Side-chain swaps in a minibinder for a nucleotidyl transferase domain protein

The starting design is an 87-residue minibinder that lays two helices against a polymerase nucleotidyl transferase domain-containing protein from Eubacteriales. Every structure and effect described here is a computed prediction, not a measurement.

Target sequence, possibly one domain of the protein: MTEKKIREVLDKFAEEAKKIYGTKLESLILYGSCARGDFENDSDIDILILLNVPLESINSERKRILDISDKLDLEYDVVLAPVVQNYELYQKYISVSVFYQNVEREGVKIA

Starting binder: NLEEFIEYMAEEIKSYLDNLADIVQDLIEQLIELAEKKNTSTEKIKKILKKIQRKVKKQLKIIISFKKELIELIKAEEAESESESSQ

Co-folded model of the target and the binder:
Amino acid sequence: MTEKKIREVLDKFAEEAKKIYGTKLESLILYGSCARGDFENDSDIDILILLNVPLESINSERKRILDISDKLDLEYDVVLAPVVQNYELYQKYISVSVFYQNVEREGVKIA
Amino acid sequence: NLEEFIEYMAEEIKSYLDNLADIVQDLIEQLIELAEKKNTSTEKIKKILKKIQRKVKKQLKIIISFKKELIELIKAEEAESESESSQ
């Protein structure tokens, strides 16, 4: 797995996410080893997807993007690991969540 | 507020587990349909098995990440509660 392949996959994933979420899409943030640059051949491509939707809609919105990520996984032979979160909840709990703090520190906004 | 987020994280883990179960069941049904066909290609079966393996691996990593976050949130809640009671 190369930086070029990761970039191609991320560009395609971001394009598809913008198509299905439109104005509901607040941010796409790359985190983990691919954001740090210390990824390996079997590393996941970790992406946080922040949406402006009610909390009760998050599960259905996650299912939509998981279908897209599964197709890209097969096409590019990678493992995309999308995490879908409510943007308001992310903002509310960033001061206590180690996960959200790590994303703020090392994350790379890709959309 | 932290207690609400802990409950939300628990519901997210449950939701991811339900999604994983649905995905695996759908793929198992596809395998059963292929197995009922006498001329089924080994290549098609391998593709479905690889798809199951990739989906399970992907979902489990997310679930494990949420479990780790939930444990850290519970620790933070216990520390915060002690700080408040000392004020």

On the binder's first helix, F5 and Y8 rest against a patch that includes the target's L89 and Y93, while binder E12 and Y16 meet target R62. The second helix offers R54, K55, K58 and K61 to a stretch of target aspartates, and its E69 reaches the target's S97 and F99. Each variant makes its swaps in the running best, initially this design.

Variant 1. Relative to the running best, K61E makes the binder a poorer predicted binder of the target. K61, on the second helix, forms a salt bridge with target D44, and with glutamate the model finds no reliable placement for the binder. Putting a negative charge beside an aspartate probably turns attraction into repulsion. K61 stays.

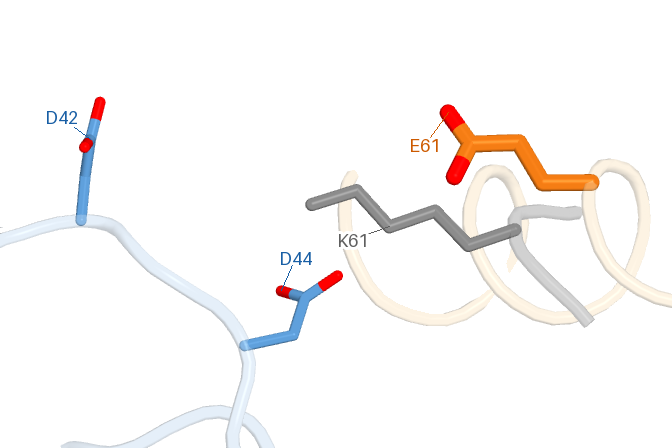
K61E beside target D42 and D44, with the old side chain gray, the new one orange and target residues blue. Only one of the repeated predictions is pictured each time, with dashes for its possible hydrogen bonds; the text goes by what most predictions agree on, which may be fewer bonds.

Variant 2. Given D22E, the model would expect essentially unaltered binding. Either acid at this first-helix position only grazes target K63, so the extra methylene seems to add little. Elsewhere, binder R54 loses its hydrogen bond to the backbone of target V78. The swap is not kept.

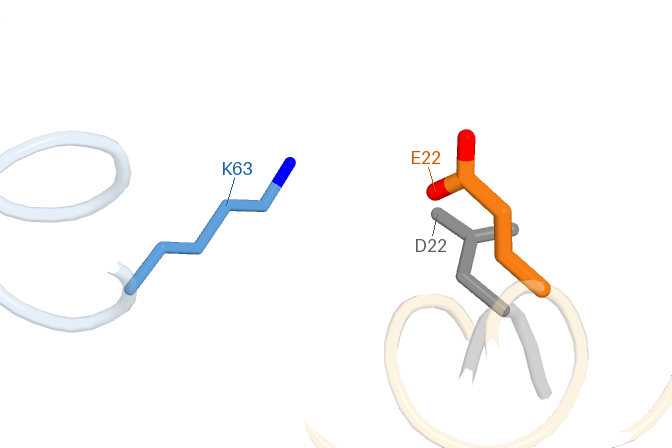
D22E near target K63.

Variant 3. Once K58W and Q59K are made together, binding is expected to decrease. On the second helix, Q59 hardly reaches target L66, but K58 pairs with target D70 and D73 and hydrogen-bonds to S69 and the L80 backbone. The variant has no dependable pose. Tryptophan cannot make those salt bridges, which makes it the likelier culprit, though neither swap is tested alone. Both are dropped.

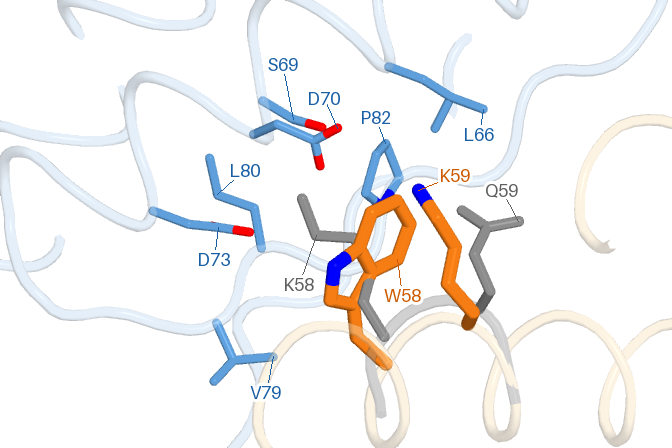
K58W and Q59K with target L66, S69, D70, D73 and L80.

Variant 4. R54W with E69H makes for a poorer predicted binder than the running best. Binder R54 forms a salt bridge with target D77 and hydrogen bonds to the backbone of D73 and V78. Farther along the second helix, E69 bonds to target S97 and the F99 backbone. Two polar anchors change at once and the docking becomes uncertain, so the loss cannot be assigned to either. Neither swap is kept.

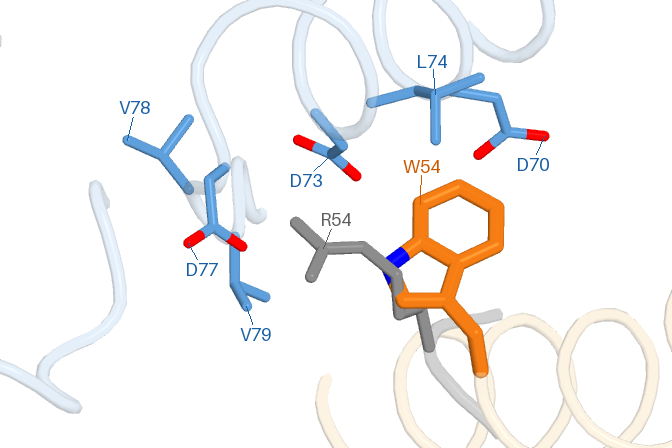
R54W among target D73, D77 and V78.

Variant 5. Given E12D and D26R, the model would expect improved binding. Both lie on the first helix. The shorter D12 keeps the salt bridge to target R62, and position 26 makes no lasting contact as either residue. Binder K58 gains contact with target A81, while binder L73 leaves target V96. These shifts do not clearly explain the gain, although trading an acid for a base may suit the acidic surface nearby. The pair enters the running best.

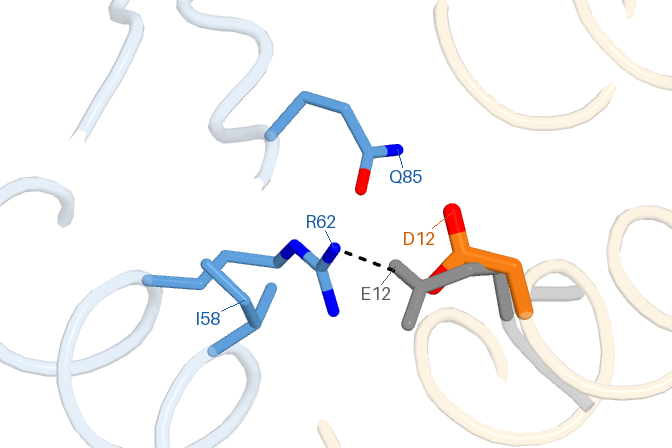
E12D with target I58, R62 and Q85.

Variant 6. With D22F, binding is expected to increase relative to the running best. Where aspartate only brushes target K63, phenylalanine lies against both K63 and L66. A ring can cover a leucine and the hydrocarbon stem of a lysine. Since glutamate made no difference here, nonpolar surface seems to matter more than reach. F22 is carried forward.

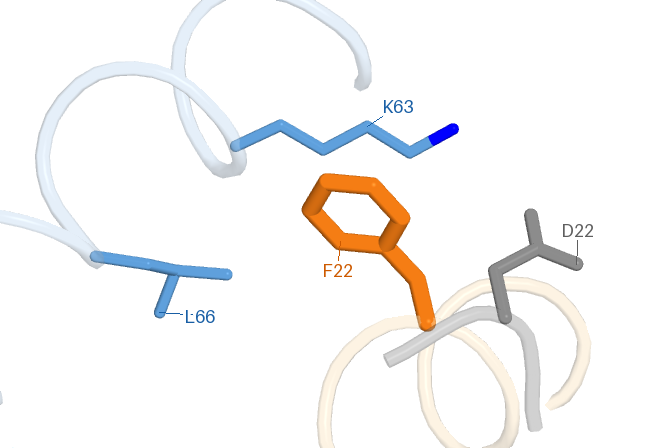
D22F beside target K63 and L66.

Variant 7. E69Y makes the binder a far poorer predicted partner for the target. In the running best, E69 hydrogen-bonds to target S97 and the V98 backbone; with tyrosine, no convincing complex emerges. A compact carboxylate is well suited to accepting backbone hydrogen bonds, and a bulky ring probably cannot take its place. E69 stays.

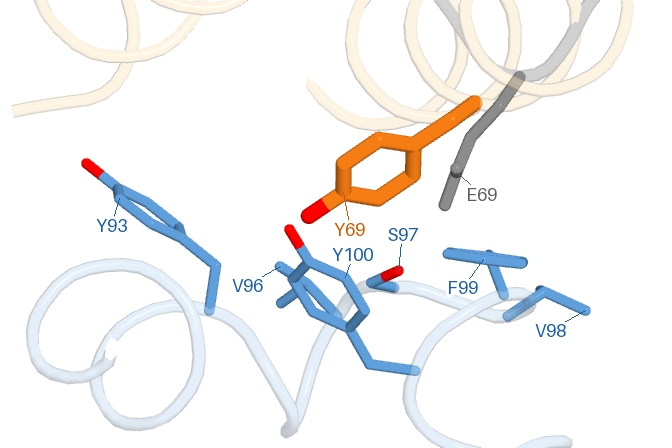
E69Y next to target S97, V98 and F99.

Variant 8. Given Y16F, the model would expect greatly diminished binding. Y16, on the first helix, both leans on target R62 and hydrogen-bonds to it. Phenylalanine removes only the hydroxyl, yet the binder no longer settles in a trustworthy position. This suggests that the hydrogen bond matters and the ring alone is insufficient. Y16 stays.

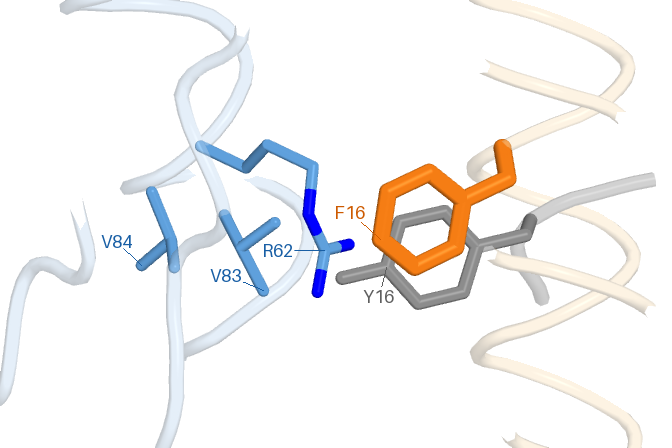
Y16F with target R62, V83 and V84.

Variant 9. Once Q30L and K51A are combined, binding is expected to fall sharply. Q30, on the first helix, has only glancing contact with target L74. K51, on the second, lies against L74 and forms a salt bridge with target D77. The variant's placement is unresolved. Alanine's lack of charge and length is a plausible cause, but Q30L may contribute. Both are dropped.

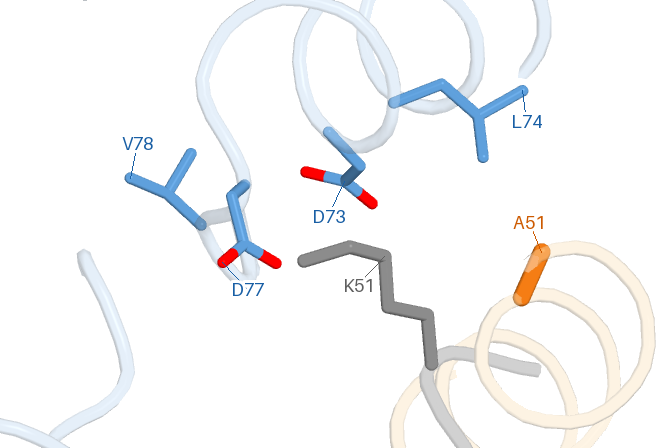
K51A near target D73, L74 and D77.

Variant 10. D12E with N19W yields a far poorer predicted binder. On the first helix, D12 at this stage bonds to target R62 and Q85, and N19 hydrogen-bonds to target N59. The model cannot place the variant reliably. Glutamate at 12 paired with R62 in the starting design, so crowding by tryptophan is the more natural suspicion, though the effects are not separated. Neither swap is kept.

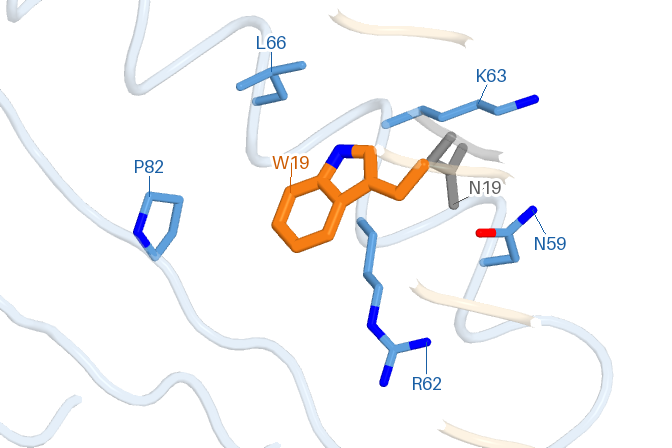
N19W among target N59, R62, K63 and L66.

Variant 11. Given F5N, the model would expect much weaker binding. F5, near the start of the first helix, nestles among target Y93, V96, S97 and Y100. With asparagine there is no clear binding position, presumably because a small polar amide cannot fill this largely aromatic, nonpolar patch. F5 stays.

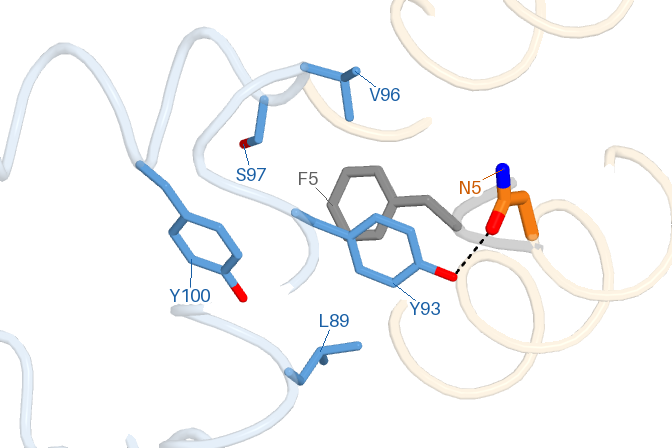
F5N with target Y93, V96, S97 and Y100.

Variant 12. With K51N, binding is expected to decrease. Asparagine still touches target L74 but loses all of lysine's contact with D77, including the salt bridge. Binder D12 also gives up its hydrogen bond to target Q85. This single swap suggests that position 51 benefits from a long, positive side chain. K51 remains in the running best.

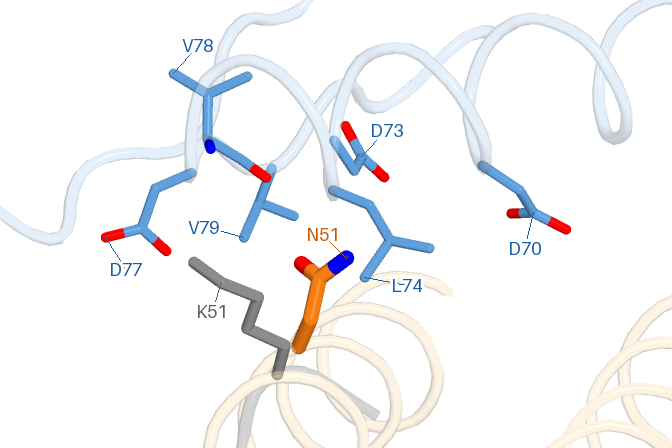
K51N beside target L74 and D77.

Variant 13. Relative to the running best, R26Q makes a poorer predicted binder. R26 lacked steady contacts when introduced, but it now lies on target L66 and pairs with D67 and D70. Neutral glutamine holds none of these. Binder F22 also slips off L66, and binder K58 moves from target D44 toward D73 and L80. The arginine's charge and reach appear to help seat the binder, and it stays.

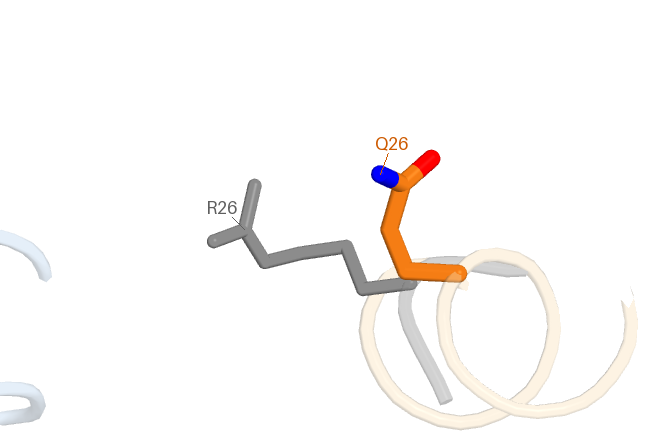
R26Q with the old binder laid onto the new pose, where no target residue is close enough to be drawn.

Variant 14. Given S15N, the model would expect improved binding. Both serine and asparagine at this first-helix position rest against target N59, and binder D12 loses its hydrogen bond to target Q85. The larger amide may fit more snugly, but the contacts do not explain the gain. N15 is carried forward.

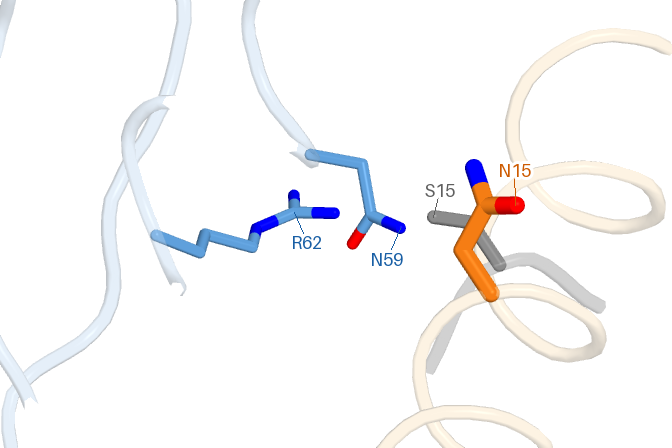
S15N near target N59 and R62.

Variant 15. Once K51R is made, binding is expected to increase. Arginine keeps lysine's contact with target D73 and its salt bridge with D77, and trades a hydrogen bond to the V78 backbone for contact with L74. Binder F22 regains target K63, while binder K55 loses its bonds to target S69 and D70. The broad guanidinium group may cover this site better while preserving the charge that alanine and asparagine lack. R51 joins the running best.

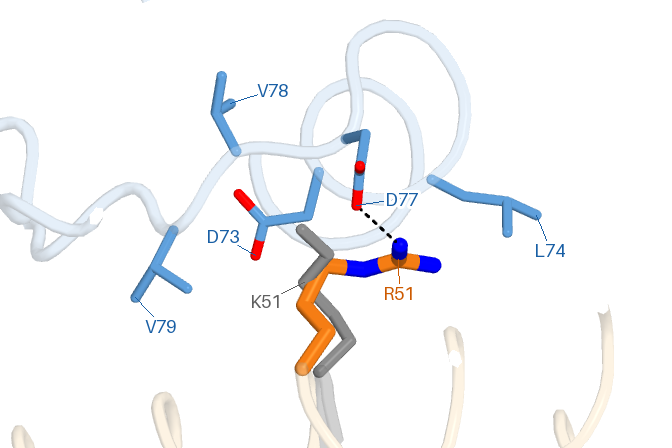
K51R with target D73, L74, D77 and V78.

Variant 16. R51N with L73S makes a far poorer predicted binder. N51 retains only target L74, losing D73 and D77. Late in the second helix, binder S73 replaces leucine's nonpolar contact with target V96 by a hydrogen bond to its backbone. Binder R54 shifts from target D42 to D77, binder K55 picks up target D70, and binder F5 loses target Y100. Asparagine at 51 was already unfavorable alone, but the serine's share is unknown. Both swaps are dropped.

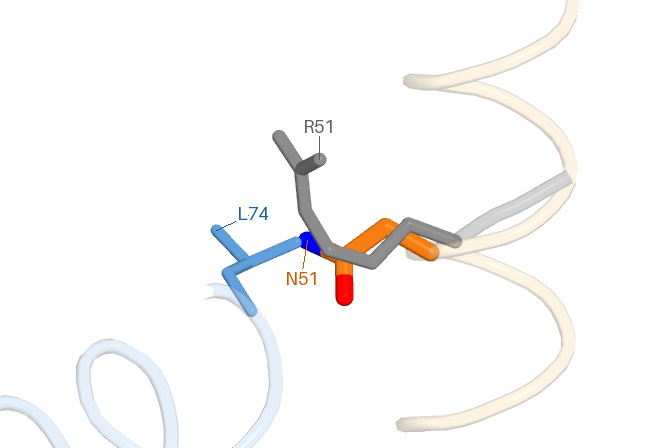
R51N beside target L74, with the old binder laid onto the new pose.

The best design overall is variant 15, which carries E12D, S15N, D22F, D26R and K51R. Its interface is modelled with confidence, and it is predicted to bind far better than the starting design.

Final binder: NLEEFIEYMAEDIKNYLDNLAFIVQRLIEQLIELAEKKNTSTEKIKKILKRIQRKVKKQLKIIISFKKELIELIKAEEAESESESSQ

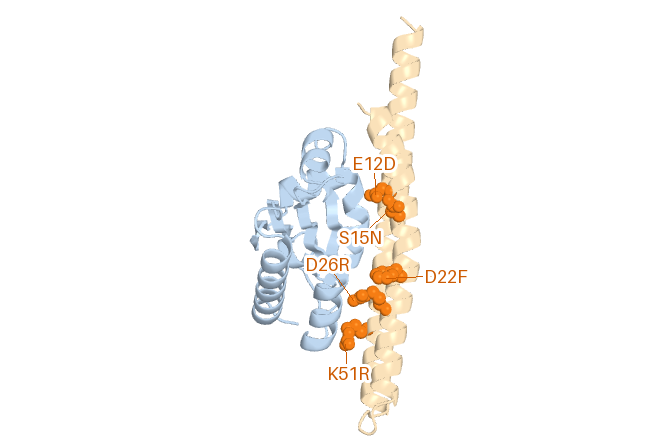
The final complex, with the target pale blue, the binder pale orange and the side chains that differ from the start as orange spheres.

Against this target, the predictions favor nonpolar rings at two binder positions: F5 against the target's Y93, V96 and Y100, and F22 over its K63 and L66. Between them, they favor tyrosine at 16 and an acid at 12 to engage target R62, with asparagines at 15 and 19 beside target N59. The evidence for 12 and 19 comes only from paired swaps.

Along the target's aspartates, the predictions favor long, positive side chains: binder R26 for D67 and D70, and R51 for D77. Binder R54 and K58 also meet this surface, though their partners shift and their swaps were never isolated. At binder position 69, the favored residue is a glutamate that bonds to target S97 and the backbone just beyond it.

The changes to avoid, by these predictions, are short neutral residues at 51, loss of the charge at 26, an acid at 61, a small polar residue at 5, removal of the hydroxyl at 16 and a bulky ring at 69.